The binder covers a surface of a putative pre-16S rRNA nuclease from Candidatus Portiera aleyrodidarum, where a helix bearing lysines and a tryptophan lies beside several strands and loops. The starting design is a 79-residue minibinder with two helices joined by a long, acidic loop. Every structure and binding effect described here is computed rather than measured.

Target sequence: MNKKIIMAFDYGIKKIGIALGNNIINTITILKTISSINGKPNWDKISKLIKNWIPDLLLVGLPINIDNTESKMSLLSRKFGKELKKKYSLPYHLVDERISTYEAKYLAKEEIFYTKKNLDGIAASIIINDFLNK

Starting binder sequence: DDAIRRRKKLVLTAMQALMAKYGYEAPGDDDGDDDDLDPVMRMPQQANAAVERGDDAEVRRLLQEFEALMARLYLEANQ

In silico complex, binder last:
Amino acid sequence: MNKKIIMAFDYGIKKIGIALGNNIINTITILKTISSINGKPNWDKISKLIKNWIPDLLLVGLPINIDNTESKMSLLSRKFGKELKKKYSLPYHLVDERISTYEAKYLAKEEIFYTKKNLDGIAASIIINDFLNK
Amino acid sequence: DDAIRRRKKLVLTAMQALMAKYGYEAPGDDDGDDDDLDPVMRMPQQANAAVERGDDAEVRRLLQEFEALMARLYLEANQ
Repeated sequence: MNKKIIMAFDYGIKKIGIALGNNIINTITILKTISSINGKPNWDKISKLIKNWIPDLLLVGLPINIDNTESKMSLLSRKFGKELKKKYSLPYHLVDERISTYEAKYLAKEEIFYTKKNLDGIAASIIINDFLNK
Repeated sequence: DDAIRRRKKLVLTAMQALMAKYGYEAPGDDDGDDDDLDPVMRMPQQANAAVERGDDAEVRRLLQEFEALMARLYLEANQ
């Protein structure tokens, strides 16, 4: 795979979790959460991140229901992914978050007792990990 | 230029390695900090510009500064 730098997004109405991956050195780093206002992402901050890190691939979590039906959040995540593609013209993939949801729940339970953990960023990092391990 | 793009990716990969080496974790809240004061936003931009200029000494300096920052953040997070 010639995709070296990966940026993943866990879309939310209030917050967007962001993680940065690197396929050469197999690292995943949680970045600062970006706020959303009434579902409107802060595109200025997203653009700055993309300009600075020059990702080759964008990932968006797809939180479909366990029974494979769309949720309100999965529909919004699909819309967010389409906006990313339109704005930046980078390859992007939707990543099924059902496995990521189990992993995020486990990590959040263990990390709740640590200080200011970035739970949204953890979800985004799991998205990258799941994509790379398929 | 493909060579410049590859060199940028190499430097950014080194920065990602440093973030991983020191266990960098951004805070969960978007507290509205100025992006120009956030070194994770500012220093990759500076490194990209140094690569564009062919300024290898500045790239080395920025990587050393970035490592020092990551180490400092690690120590602060573990107090």

Each variant is made from, and compared with, the best design so far, called the template. Changes are always in the binder.

## Positions 5, 27 and 38

The first variant changes R to K at position 5 in the first helix, and P to A at 27 and D to N at 38 in the loop. Only P27 reaches the target, grazing its K32. Together these changes are expected to weaken binding greatly. No reliable bound structure emerges, and such sparse original contacts do not explain the loss.

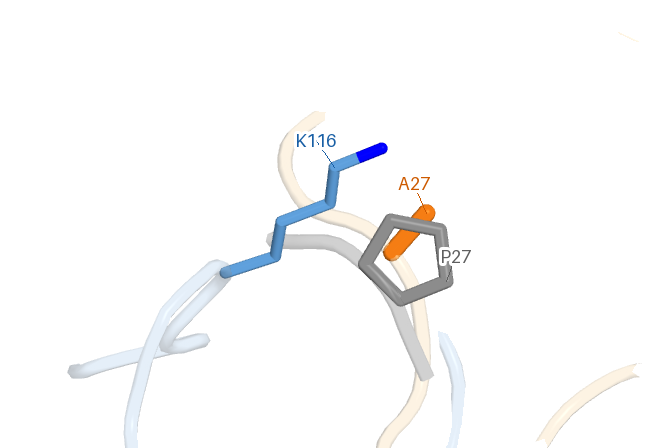
P to A at position 27 near target K116, with the old side chain in gray, the new in orange and target residues in blue. Here and below, any dashes link polar atoms that lie close in one sampled model; the description keeps to bonds found in a majority of the models.

## Positions 15, 41 and 44

M becomes L at position 15, M becomes Q at 41, and P becomes M at 44. M15 touches target W53, while in the second helix M41 meets target L49 and N52, and P44 rests on target N52 and W53. In this binder, the combination sharply reduces predicted binding. Its placement is uncertain, perhaps because so much of the packing around the target helix changes at once.

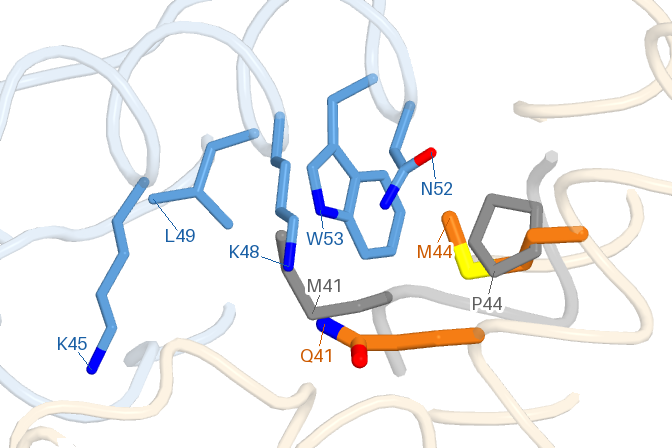
M to Q at position 41 and P to M at 44, with target L49, N52 and W53.

## Positions 8 and 26

K changes to R at position 8, which touches target I54, and A to N at 26, a loop residue against target L31 and K32. The computed binding verdict is a worsening. R8 keeps its contact, but N26 loses target L31, and binder Q16 loses its hydrogen bond to the target G21 backbone. Asparagine may fit poorly against this strand, though neither change is tested alone.

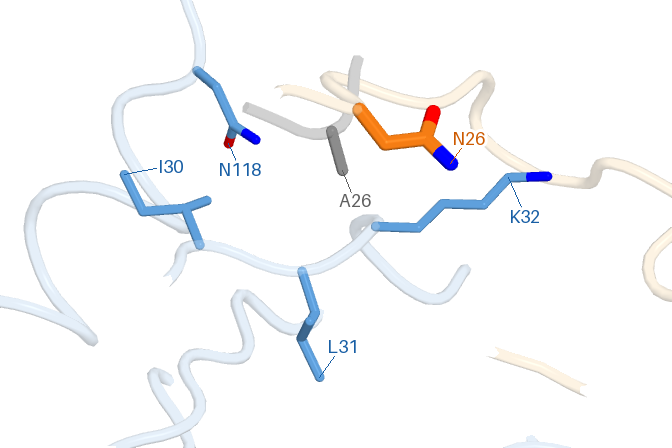
A to N at position 26, with target I30, L31 and K32.

## Positions 9, 26 and 30

This variant changes K to G at position 9, A to V at 26 and D to N at 30. K9 contacts target I5 and I54 and forms a salt bridge with target D56; A26 touches target L31 and K32; D30 pairs with target K45. Predicted affinity comes out behind the template. V26 adds target I30, but both salt bridges vanish and G9 hardly reaches the target. Glycine may also destabilize the first helix.

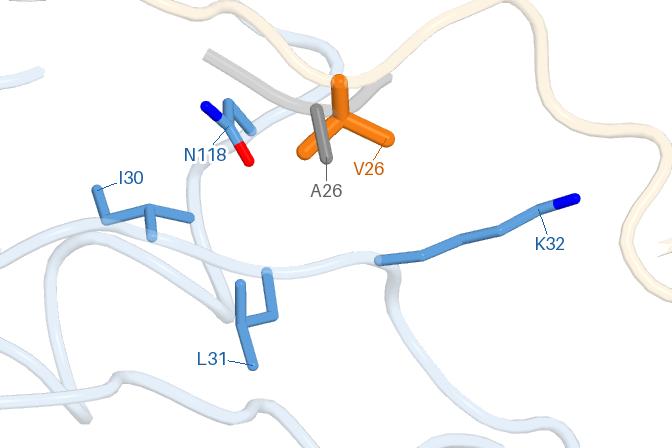
A to V at position 26, with target I30, L31 and K32.

## Positions 13, 30 and 48

T changes to V at position 13, D to Q at 30 and N to R at 48. T13 hydrogen-bonds to target N22, D30 pairs with target K45, and N48 bonds to the target N52 backbone. The modelled interface is plausibly far less stable, with no dependable binding mode. Valine lacks threonine's hydroxyl, glutamine lacks aspartate's charge, and arginine brings positive charge toward a lysine-rich helix; any could contribute.

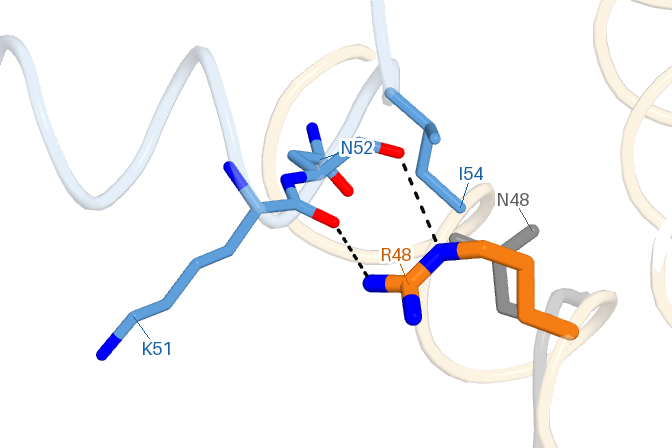
N to R at position 48, with target K51, N52 and I54.

## Positions 15 and 30

M to F at position 15 and D to Y at 30 replace residues that contact target W53 and K45, respectively. The binder is predicted to show a large loss in affinity relative to the template. Without a trustworthy pose, crowding by the rings remains conjecture, but every variant that removes the charge at 30 has fared worse.

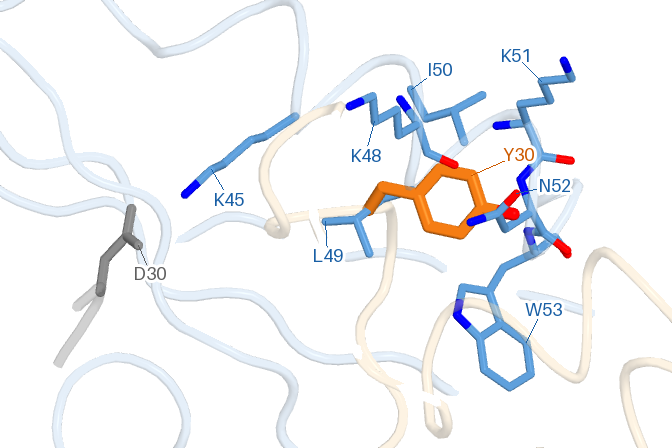
D to Y at position 30, laid onto the template's pose, with target K45, K48 and L49.

## Positions 23 and 36

G changes to Q at position 23 and D to E at 36, both loop sites without steady target contact. The pair is expected to improve binding, and this variant becomes the template. Q23 still has no lasting partner, E36 brushes target K48, and binder D31 gains a backbone hydrogen bond to target K32. The longer acid may reach the lysine more easily, but these small differences explain little.

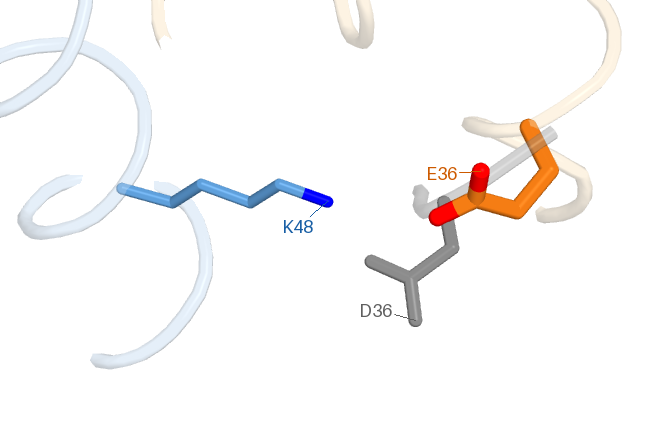
D to E at position 36, with target K48.

## Positions 16 and 19

In the first helix, Q becomes V at position 16 and M becomes T at 19. Q16 hydrogen-bonds to target G21 and N22 and touches target L20 and W53; M19 spans target T29 and W53. These changes strongly reduce predicted binding. V16 retains only target W53 and T19 only target T29, while binder T13 loses its bond to target N22. Short, branched side chains apparently cannot bridge the strands and the tryptophan.

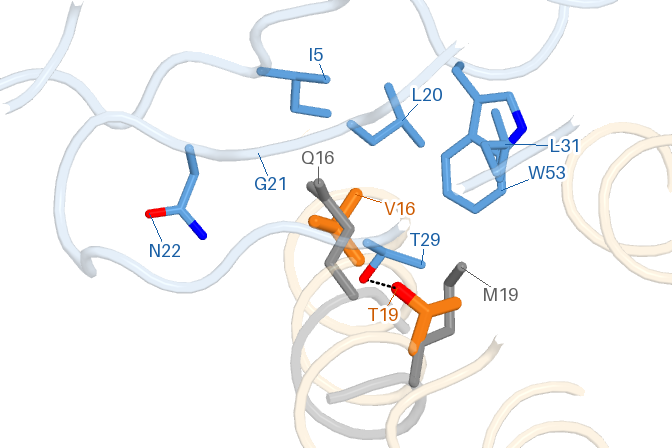
Q to V at position 16 and M to T at 19, with target G21, N22, T29 and W53.

## Positions 23, 32 and 44

Q reverts to G at position 23, with G to D at 32 and P to V at 44. Q23 has no steady partner, G32 skims target K32 and K45, and P44 lies on target N52 and W53. The predicted verdict is roughly steady binding, and the template stays. D32 forms a salt bridge with target K45 and V44 preserves proline's contacts, but binder K9 and Q16 lose bonds to the target backbone. Gains and losses may cancel.

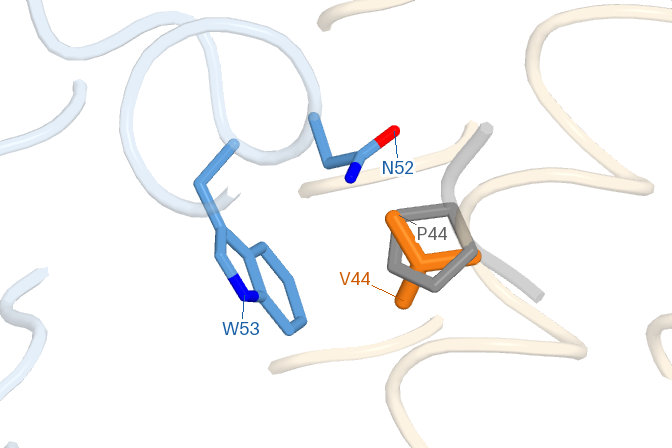
P to V at position 44, with target N52 and W53.

## Positions 20 and 48

A changes to I at position 20, against target T27, and N to Q at 48, which bonds to the target N52 backbone. Computed affinity comes out far behind the template. I20 keeps its partner and Q48 also reaches target K51, yet binder Q16 shifts from target G21 toward L20 and T29. The larger side chains may displace the helices from their preferred seat.

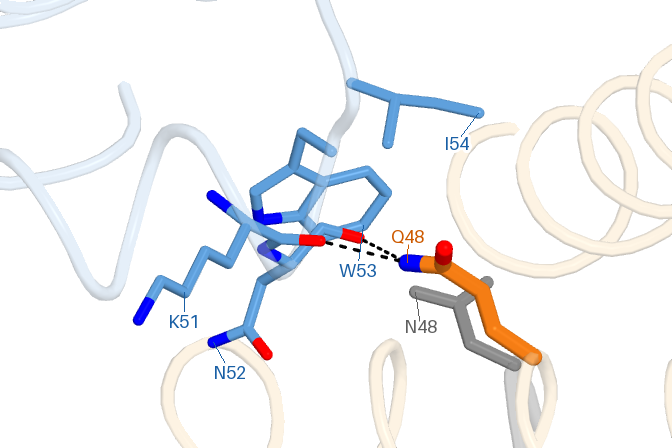
N to Q at position 48, with target K51 and N52.

## Positions 12, 20 and 41

L changes to T at position 12, A to S at 20 and M to T at 41. L12 nestles among target I5, W53 and I54, A20 touches target T27, and M41 leans on target L49. The predicted interface is plausibly much less stable. S20 holds its contact, but T12 keeps only target W53 and T41 loses target L49. Threonine seems too short and polar to cover these hydrophobic patches.

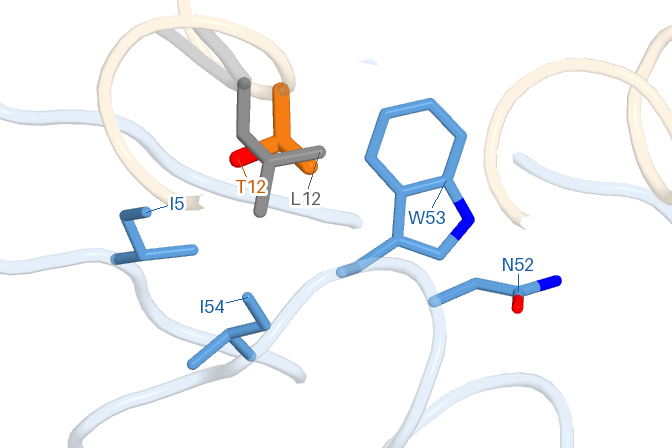
L to T at position 12, with target I5, W53 and I54.

## Positions 25, 38 and 44

The changes are E to A at position 25, D to R at 38 and P to V at 44. E25 grazes target T115, D38 has no steady partner, and P44 covers target N52 and W53. The binder is expected to show near parity in affinity with the template, which is retained. A25 meets target I30, R38 finds no lasting contact, and V44 again takes over proline's partners, suggesting that valine is tolerated here.

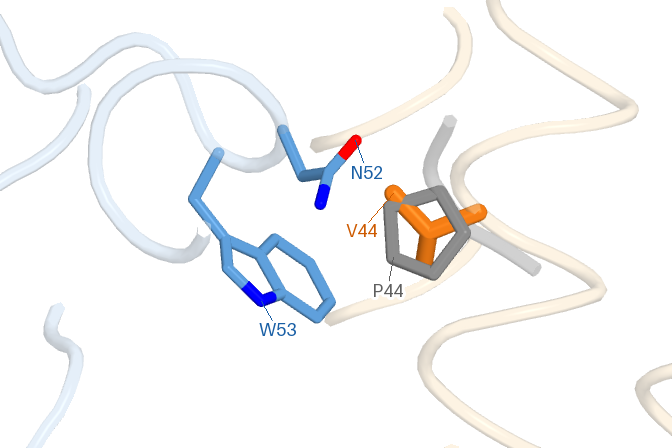
P to V at position 44, beside target N52 and W53.

## Positions 12 and 38

L becomes Y at position 12, amid target I5, W53 and I54, and D becomes N at 38, which lacks steady contact. This is expected to weaken binding severely, and no convincing complex forms. Tyrosine may overfill a site that threonine underfills, although N38 also appears in the first variant and cannot be cleared of blame.

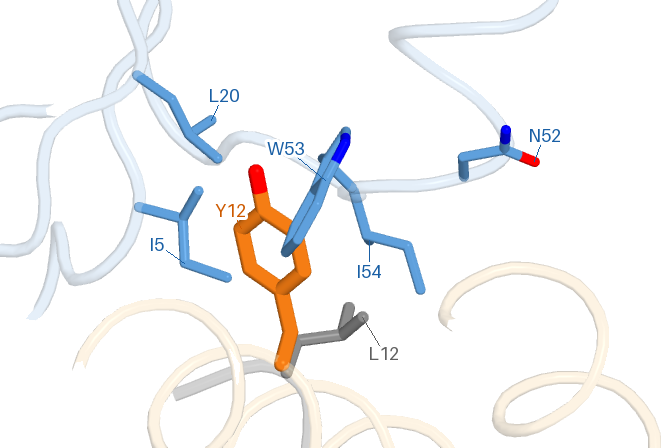
L to Y at position 12, laid onto the template's pose, with target I5, W53 and I54.

## Positions 8 and 44

K to T at position 8 and P to D at 44 replace residues lying against target I54 and against target N52 and W53, respectively. In this binder, the pair greatly reduces modelled binding and leaves the pose unresolved. Burying a carboxylate against tryptophan is probably costly, and threonine may fall short of the isoleucine.

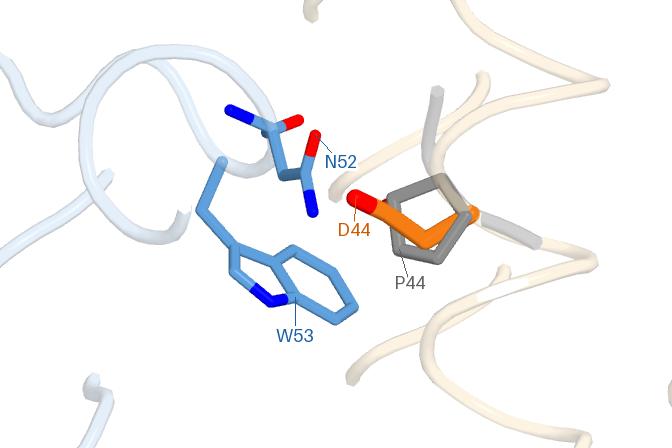
P to D at position 44, laid onto the template's pose, with target N52 and W53.

## Positions 35, 36 and 44

D changes to F at position 35, E to Q at 36 and P to N at 44. D35 pairs with target K32, E36 brushes target K48, and P44 sits on target N52 and W53. The computed verdict is a marked worsening. F35 contacts target I34, K45 and L49, Q36 disengages, and N44 bonds to the target N52 backbone. The new contacts may not repay the lost charges and a polar amide beside the tryptophan.

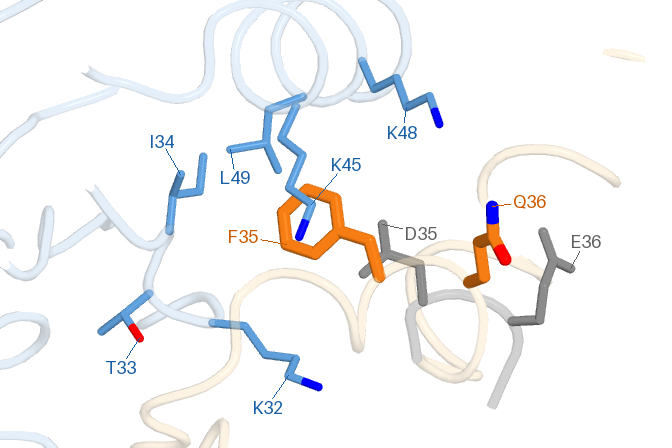
D to F at position 35 and E to Q at 36, with target K32, K45, K48 and L49.

## Positions 26, 33 and 41

A changes to G at position 26, D to G at 33 and M to F at 41. A26 touches target L31 and K32, D33 has no steady partner in this template, and M41 meets target L49 and N52. Predicted affinity comes out ahead, and all three changes carry forward. F41 spreads over target L49 and the hydrocarbon stems of target K32, K45 and K48. G26 forms a backbone hydrogen bond with target I30, and G33 skims target K45. Broader packing and a more pliable loop could both contribute.

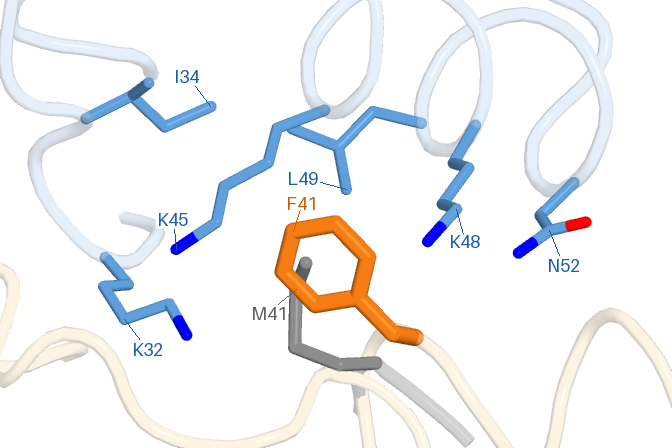
M to F at position 41, with target K32, K45, K48 and L49.

## Positions 28, 35 and 44

G changes to E at position 28, D to L at 35 and P to V at 44. The G28 backbone bonds to target K15, D35 now pairs with target K32, K45 and K48, and P44 touches target N52 and W53. The modelled interface is plausibly more stable, making this the template. E28 forms a salt bridge with target K15, L35 lies among the lysine stems and target L49, and V44 keeps proline's partners. Because earlier V44 variants came out even, the loop changes may matter more, with leucine extending the hydrophobic cover beside binder F41.

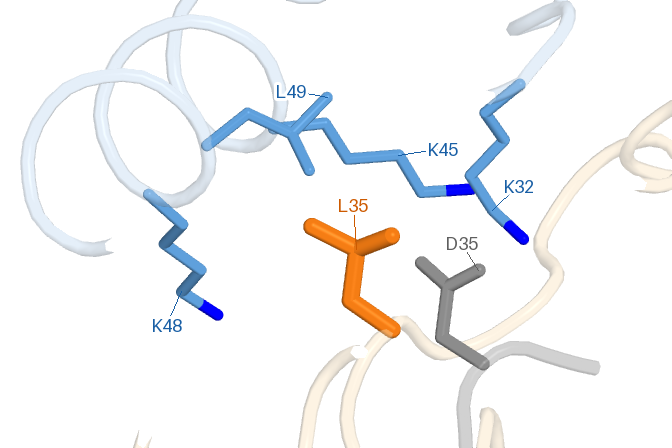
D to L at position 35, with target K32, K45, K48 and L49.

## Positions 25 and 41

E changes to F at position 25, which touches target I30, and F to E at 41, which covers target K48, L49 and N52. The binder is predicted to show a loss in affinity relative to the template. F25 adds target I122, while E41 hydrogen-bonds to target N52 and W53 but loses target K48. As the glutamine and threonine variants also suggest, position 41 seems to prefer hydrophobic bulk.

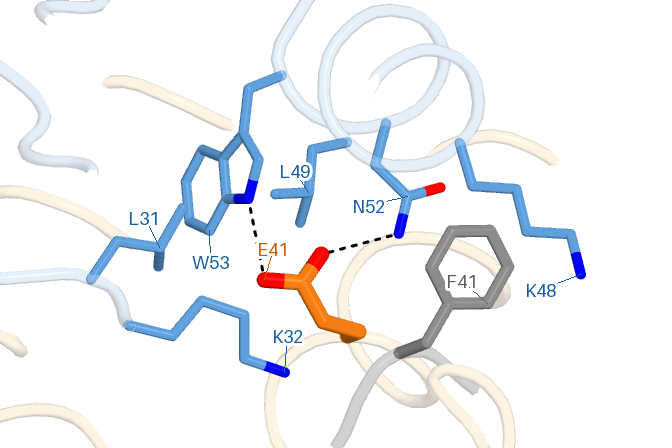
F to E at position 41, with target K48, L49, N52 and W53.

## What the target favors

The best design is the variant changed at positions 28, 35 and 44. It carries Q23, G26, E28, G33, L35, E36, F41 and V44, and is predicted to bind far better than the start, through a confidently modelled interface.

Final binder sequence: DDAIRRRKKLVLTAMQALMAKYQYEGPEDDDGGDLELDPVFRMVQQANAAVERGDDAEVRRLLQEFEALMARLYLEANQ

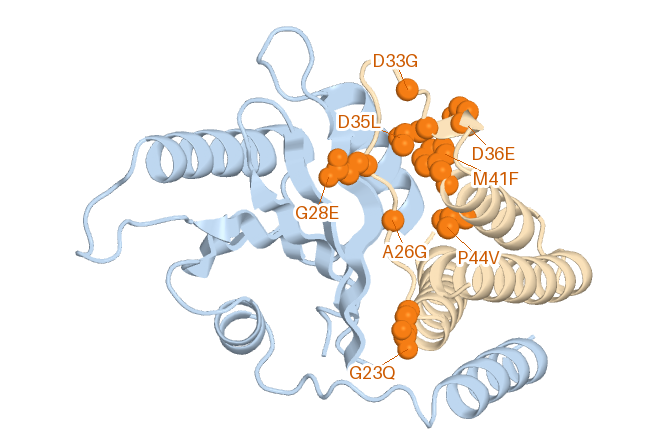
The final complex, with the target in pale blue, the binder in pale orange and side chains that differ from the start as orange spheres.

The predictions favor keeping the first helix intact. Binder L12 fits among target I5, W53 and I54, and the long M19 links target T29 to W53. Binder T13 and Q16 supply hydrogen bonds around target N22, K9 pairs with target D56, and A20 stays small against target T27.

Along the target helix, they favor hydrophobic cover for L49 and the lysine stems from binder F41 and L35, a compact valine or proline at binder position 44 over target W53, and the short amide of binder N48 at the target N52 backbone. In the loop, they favor glycine at binder position 26 beside target I30, and acids such as binder E28 and D29 facing target K15 and K45.

Since changes always come in groups, the preferences at single positions are inferences. With that caveat, the predictions disfavor resizing binder residue 12, shortening 16 and 19, enlarging 20 and 48, neutralizing 30, or placing polar side chains at 41 and 44.